Scientist: The target is ribosome-associated protein Y (PSrp-1) from Bacteroidota: MKITVQAMGLTPHQPLEEYLDKKLNKLDTFYDKILECQVFLKVENTSEKENKTTEIILAVPGDDIVVKKTCATFEEAIDKCYDIAKKLLIKKKEKN

The starting antibody Fv, numbered sequentially along each chain, is: VH: QVQLVQSGAEVKKPGASVKVSCKGSGYSLTAYRIHWVRQAPGQRLEWIGEIIPYSGETKYNQKFKGRVTLTVDISASTAYMELSSLRSEDTAVYYCARPLSLHVSGLGIWGQGTLVTVSS VL: DVVMTQSPLSLPVTPGEPASISCRSSQSVLSRLGTNFFNWYLQKPGQSPQLLIYGASNRLSGVPDRFSGSGSGTDFTLKISRVEAEDVGVYYCMQDLQSPFTFGQGTKVEIK

The two are predicted to dock like this:
């Protein structure tokens, strides 16, 4: 699965990128027709502690899957996005 | 800093195999895919394939399917490309390369290249 | 396979003058999600290729601002606003949307 990352006003460090790649490539095990994965990382302009947004777009046959979470860390946001994306991919596979 | 260092030049006879190594340093090998690209004398760059280091999953240019094998030894931080049933047209400089990062697409880090000469 | 066709194949330039290189792909390299999976490389004599432009128009950090990329889909252009002696080498376009990833023939830029 091809994964691209867009980072808004930050440069992701290597451990974060490794976490992203490992986590998101596991999604291929639940659905074999993922065409592309696009990730957006953003620190929101707010004083809230939970200001790390991850948005994940999976290009699949039919409608794309879009998941967005804002947490205190990017790793937490990625985990939550992964869990939702996994459930949606399993549902998509079961309908076919 | 981040480097990909390849094994030295090789001279092979037709029908033999060659295994080129690509050692990564300054980063975790598992973080990024490793691509292999070759360039015959005076010719364009030609993509051979890629490997995901943590899973061992590969994609090959179909031109090389059945003759090329990409592997990784994570503990040695080294990727390998093995090309079998060598022909004279396989004479080329072979490169390993990786993306600079996931947010910078394209191949931003290249090994120094390994000349493989196939002659009888 | 996606065929990448560069023009011109040889480009002699006078230092300080502009240069322009075209690359056309036989299929669109614009992804479903709107990313051009298209890159420009420079291979200086005796060196490995080096990435200049990614995503059609994004200049890699450390690449001089005299380099600019443009285009989308099938038609792409690399411009050098004022060629310098260090810009000599072979320029390659590349698509990385569809396997196998493919390169153009190269454009040899040299000082005349």

Colleague: The structures and binding changes we discuss are all computed predictions, not laboratory observations.

Scientist: With H: and L: marking the antibody's heavy and light chains, and target residues unprefixed, the first trial is L:Ser31Tyr. This CDR-L1 serine hydrogen-bonds to Glu36 on a target strand. How does tyrosine fare?

Colleague: It ranks far worse, so the starting design remains the current lead. The model cannot place this variant on the target with confidence. Tyrosine keeps a hydroxyl but holds it much farther out, and its ring probably has no room where serine fits.

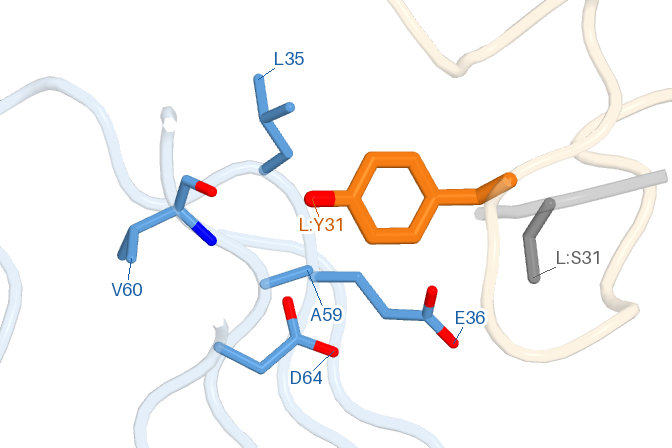
L:Ser31Tyr is shown with the old side chain in gray, the new one in orange, and target residues including Glu36 and Ala59 in blue. Here and below, any dashes link polar atoms that lie close in one sampled model; some don't hold up in repeat predictions, and the text doesn't count them.

Scientist: In the same loop, L:Leu33 rests against the strand residues Glu36, Gln38, Ile57 and Ala59. What does L:Leu33Trp do?

Colleague: That change is predicted to be severely damaging, and leucine stays. No reliable bound arrangement emerges. Both residues are hydrophobic, so I suspect the broad, rigid indole is too large for this patch.

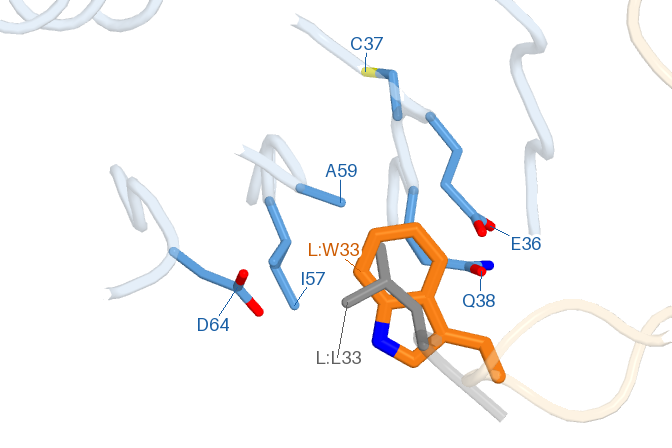
L:Leu33Trp is shown with the target's Glu36, Gln38, Ile57 and Ala59.

Scientist: H:His103 in CDR-H3 lies against Val5 and hydrogen-bonds to Glu17. What about H:His103Ser?

Colleague: The variant is far superior by the score and becomes the current lead. Serine only grazes Val5 and Glu17, so its contacts do not explain the gain. Possibly the smaller side chain lets the loop settle more comfortably against the target.

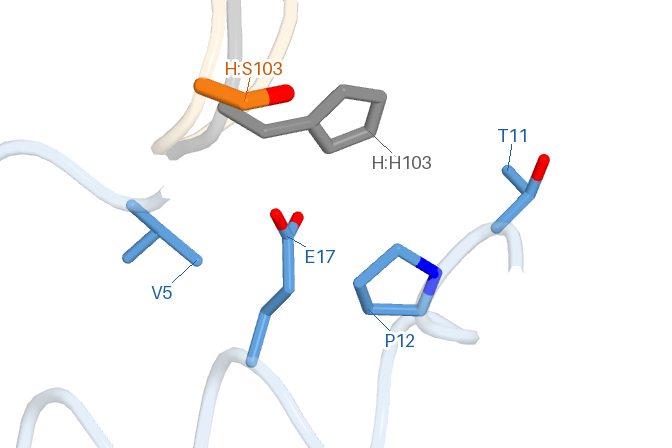
H:His103Ser appears beside the target's Val5, Thr11, Pro12 and Glu17.

Scientist: Its neighbor H:Leu102 presses against Val5 and Glu17, while its backbone hydrogen-bonds to Glu17 and to the backbone of Val5. How does H:Leu102Val compare?

Colleague: It ranks worse than the current lead and is dropped. Valine touches Val5, Glu17 and Asp21, but the backbone hydrogen bonds are gone. CDR-H1 contacts shift too: H:Tyr32 trades its bond to Glu17 for contact with Glu18 and Asp21, and the H:Gly26 backbone bonds to Gln14. Valine branches right next to the backbone, which may hinder pairing with the target's strand.

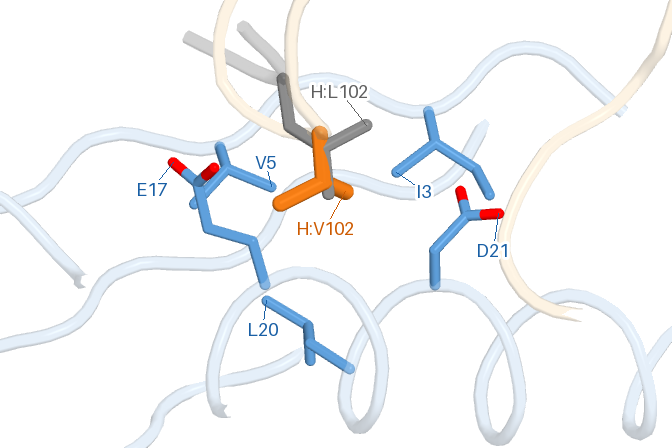
H:Leu102Val is drawn with the target's Ile3, Val5, Glu17, Leu20 and Asp21.

Scientist: In CDR-H1, the backbone of H:Ser28 hydrogen-bonds to Gln14 on the target's helix. What happens with H:Ser28Thr?

Colleague: By the model, that design is less likely to bind, so serine is kept. Threonine loses the bond and merely brushes Gln14 and Glu18. Its extra methyl group may nudge the backbone out of position.

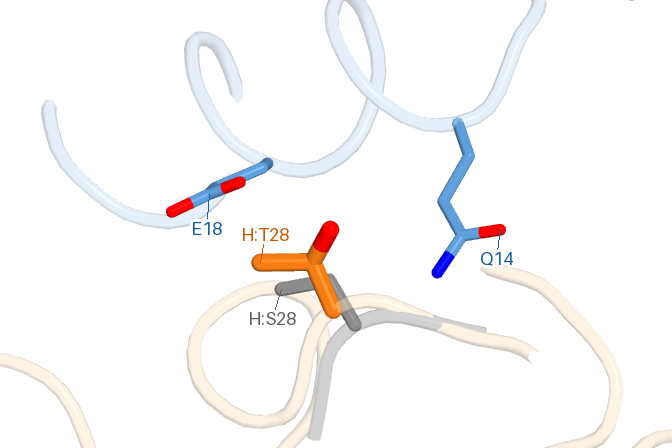
H:Ser28Thr is shown near the target's Gln14 and Glu18.

Scientist: Farther along that loop, H:Tyr32 touches Gln14 and hydrogen-bonds to Glu17. How does H:Tyr32Phe come out?

Colleague: It is predicted to be helpful, and it joins H:His103Ser in the current lead. Phenylalanine lies against Asp21 and bonds to it through its backbone. Nearby, the H:Gly26 backbone bonds to Gln14, H:Thr30 bonds to Lys22, and H:Ala31 gains contact with Lys22 as H:Tyr54 loses it. Removing the hydroxyl may release the ring from Glu17 and let the loop sit better along the helix.

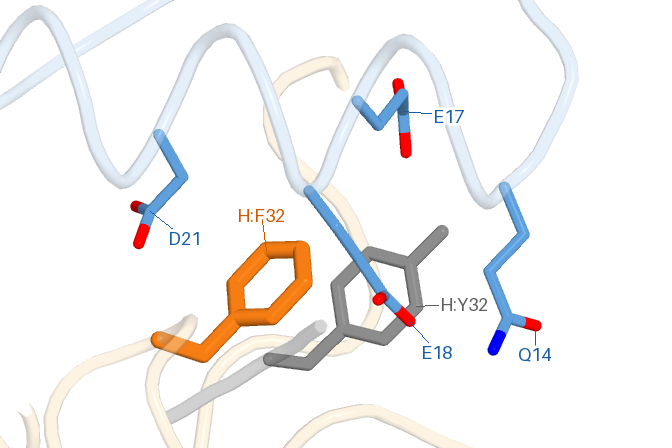
H:Tyr32Phe appears with the target's Gln14, Glu17, Glu18 and Asp21.

Scientist: L:Leu33 still covers Glu36, Gln38, Ile57 and Ala59, and now has a backbone hydrogen bond to Gln38. What is the prediction for L:Leu33Arg?

Colleague: Arginine is far inferior by the score and is not carried forward. There is no trustworthy model of the complex to inspect. Although it could in principle pair with Glu36, a long, charged side chain probably suits the nonpolar Ile57 and Ala59 poorly.

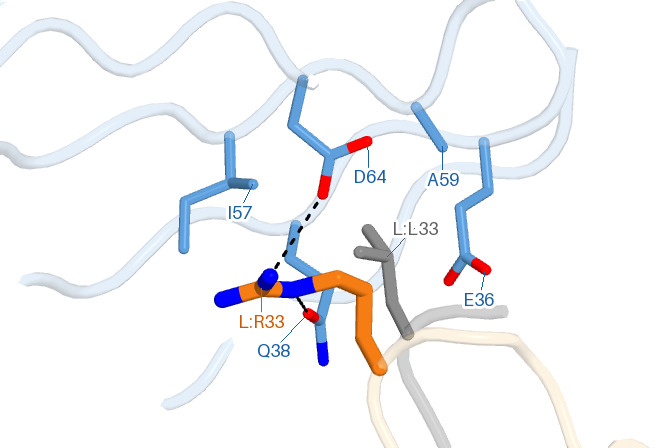
L:Leu33Arg is drawn among the target's Glu36, Gln38, Ile57, Ala59 and Asp64.

Scientist: L:Phe101 in CDR-L3 leans on Lys2, near the target's N-terminus. What follows from L:Phe101Asp?

Colleague: The change is predicted to be tolerated, with no clear gain, so the current lead stands. Aspartate forms a salt bridge with Lys2, but L:Asp96 loses its own salt bridge and packing there, and H:Ala31 loses contact with Lys22. The new charge pair seems just to replace an existing one.

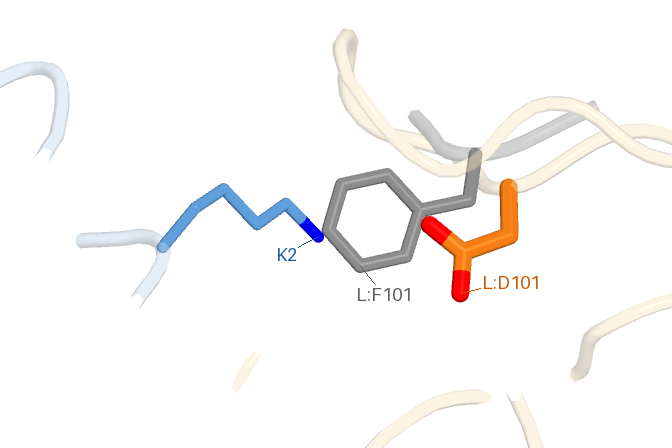
L:Phe101Asp is shown beside the target's Lys2.

Scientist: The next trial is L:Leu33Val, at the leucine spanning Glu36, Gln38, Ile57 and Ala59. Where does it rank?

Colleague: It ranks far worse, and leucine is retained. Valine reaches only Glu36. L:Thr35 also loses its hydrogen bonds to Glu36 and Gln38, and L:Phe37 its contact with Glu36. A new bond from the L:Arg32 backbone to Glu36 and contact between H:Tyr54 and Lys22 evidently do not compensate. Valine looks too short to fill the patch, which may unsettle the surrounding loop.

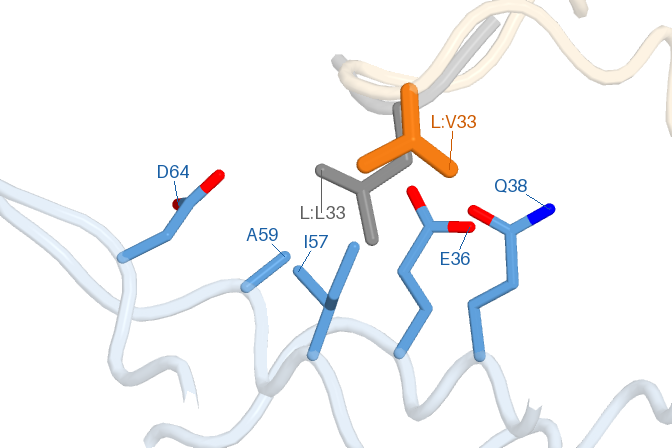
L:Leu33Val appears with the target's Glu36, Gln38, Ile57 and Ala59.

Scientist: H:Gly26 in CDR-H1 makes a backbone hydrogen bond to Gln14. What does H:Gly26Asp do?

Colleague: It ranks about the same, and the current lead keeps glycine. Aspartate makes no lasting contact with the target, while H:Tyr54 now touches Lys22 and bonds to its backbone. These shifts may cancel, or this position may simply contribute little.

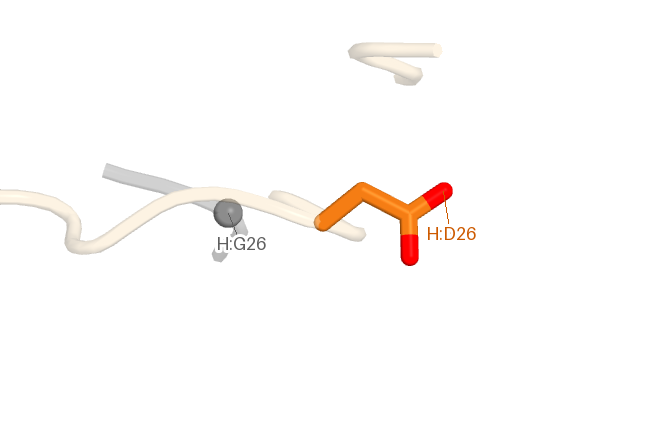
H:Gly26Asp is shown with no target residue close enough to be drawn.

Scientist: H:Arg33, also in CDR-H1, hydrogen-bonds to Asn25 and forms a salt bridge with Asp28. How about H:Arg33Lys?

Colleague: Lysine is predicted to be harmless but no better, so arginine stays. The lysine bonds to the backbone of Met1 instead of those helix residues, and H:Ala31 loses contact with Lys22. With several acceptors within reach, either flexible, positive side chain can apparently find a partner.

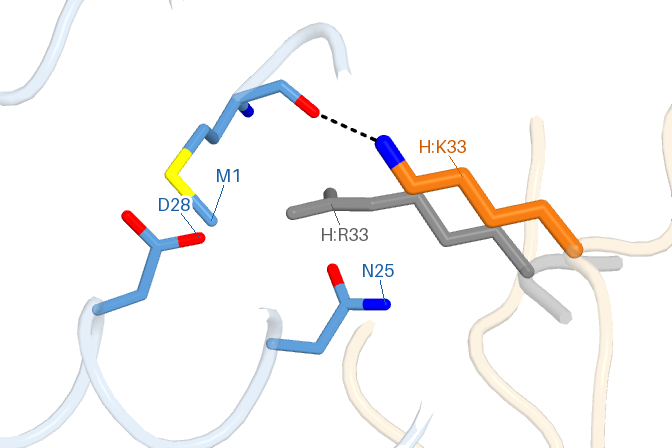
H:Arg33Lys is drawn with the target's Met1, Asn25 and Asp28.

Scientist: In CDR-L3, L:Asp96 holds Lys2 through a salt bridge, close packing and a backbone hydrogen bond. What happens with L:Asp96Glu?

Colleague: The two designs are about level by the score, leaving the current lead unchanged. Glutamate preserves all those interactions, and H:Tyr54 picks up contact with Lys22. The flexible Lys2 side chain can presumably accommodate an acid of either length.

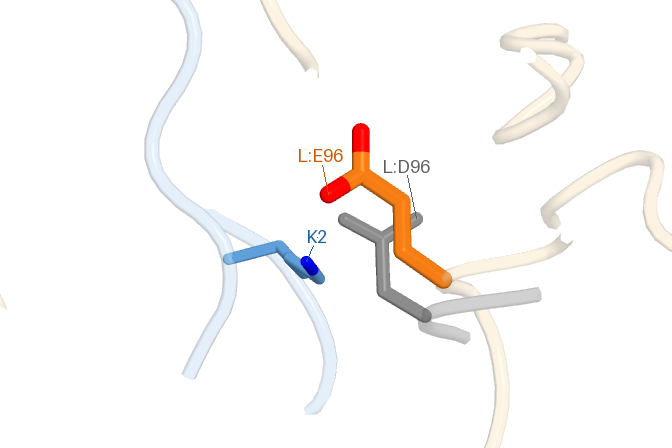
L:Asp96Glu appears next to the target's Lys2.

Scientist: H:Ile52 in CDR-H2 sits in light contact with Asn25 and Asp28. How does H:Ile52Leu fare?

Colleague: This variant is more likely to bind, by the model, and becomes the current lead. Leucine settles against Asn25. Elsewhere, H:Ala31 loses contact with Lys22, and H:Glu57 comes near the similarly negative Asp28. Moving the branch point outward probably improves the fit against the helix enough to outweigh those costs.

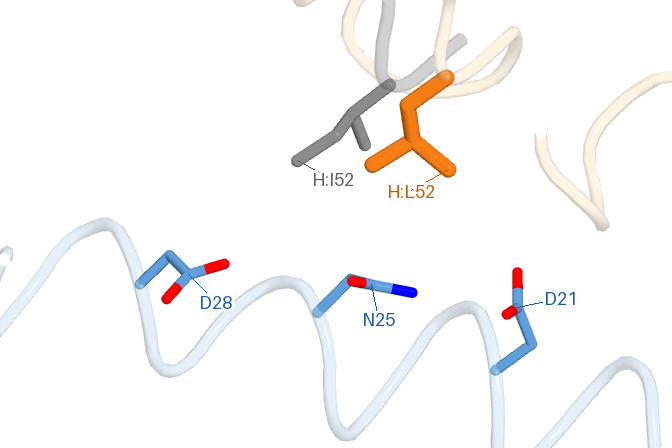
H:Ile52Leu is shown with the target's Asp21, Asn25 and Asp28.

Scientist: And L:Leu33Ile? That leucine contacts Glu36, Gln38, Ile57 and Ala59, with its backbone bonded to Gln38.

Colleague: The change is predicted to be harmful and is not kept. Isoleucine touches the same residues but lacks the backbone bond. Since the two are equal in size, the tryptophan, arginine, valine and isoleucine results together suggest that this site selects for leucine's shape as well as its bulk and nonpolar character.

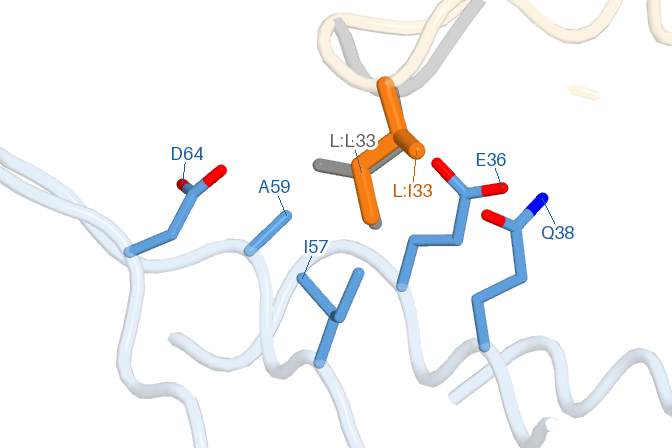
L:Leu33Ile is drawn against the target's Glu36, Gln38, Ile57 and Ala59.

Scientist: Beside it, L:Arg32 touches Ala59 and reaches a target loop, bonding to the Val60 backbone and forming a salt bridge with Asp64. What does L:Arg32Lys give?

Colleague: It ranks about the same, so the current lead retains arginine. Lysine keeps those contacts and adds a bond to the Gly62 backbone, while L:Leu33 loses its backbone bond to Gln38. What seems to matter is a positive charge on a side chain long enough to reach the loop.

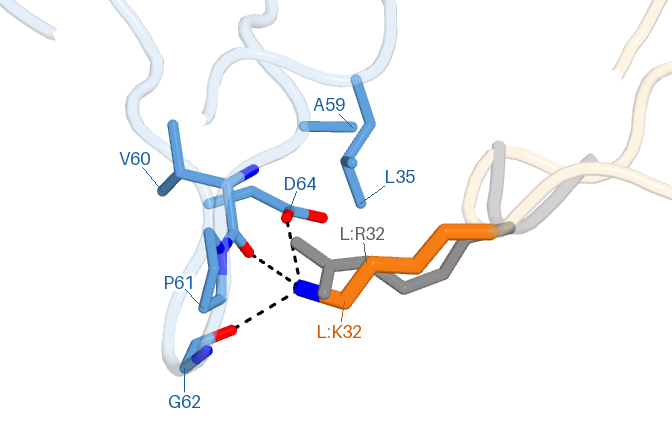
L:Arg32Lys appears with the target's Ala59, Val60, Gly62 and Asp64.

Scientist: Which design is best overall?

Colleague: The one carrying H:His103Ser, H:Tyr32Phe and H:Ile52Leu. It ranks far better than the start, and its interface is confidently predicted. Its sequence is: VH: QVQLVQSGAEVKKPGASVKVSCKGSGYSLTAFRIHWVRQAPGQRLEWIGEILPYSGETKYNQKFKGRVTLTVDISASTAYMELSSLRSEDTAVYYCARPLSLSVSGLGIWGQGTLVTVSS VL: DVVMTQSPLSLPVTPGEPASISCRSSQSVLSRLGTNFFNWYLQKPGQSPQLLIYGASNRLSGVPDRFSGSGSGTDFTLKISRVEAEDVGVYYCMQDLQSPFTFGQGTKVEIK

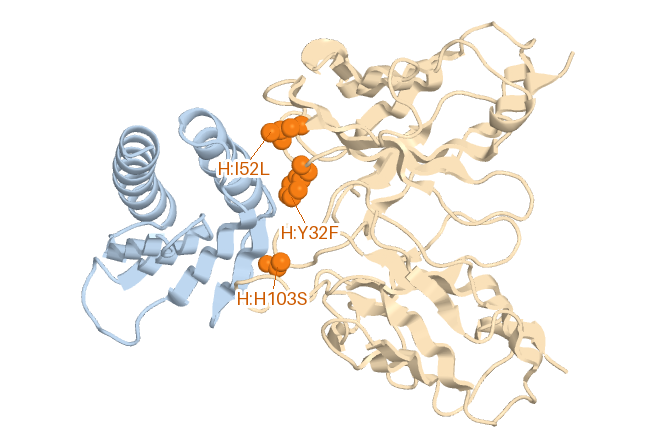
The whole final complex is shown with the target in pale blue, the binder in pale orange, and side chains that differ from the start as orange spheres.

Scientist: So what does this target want from a binder?

Colleague: On the target's strands, the predictions favor L:Leu33 over Glu36, Gln38, Ile57 and Ala59, flanked by the small hydrogen-bonding residues L:Ser31 and L:Thr35. They also favor H:Leu102, its backbone paired with that of Val5, beside the small H:Ser103, which bonds to the Val5 backbone in the final model. Along the helix they prefer nonpolar side chains, with H:Phe32 against Asp21 and H:Leu52 against Asn25.

The charged contacts look more forgiving. Arginine or lysine serves at L:32 near Asp64 and at H:33 near Met1 and Asn25, and either acid serves at L:96 opposite Lys2, though another acid at L:101 brings no predicted gain. The changes to avoid, by the model, are a bulky ring at L:31, a larger, shorter, charged or differently branched residue at L:33, and beta-branched replacements at H:28 and H:102, where even a conservative swap costs backbone hydrogen bonding to the target.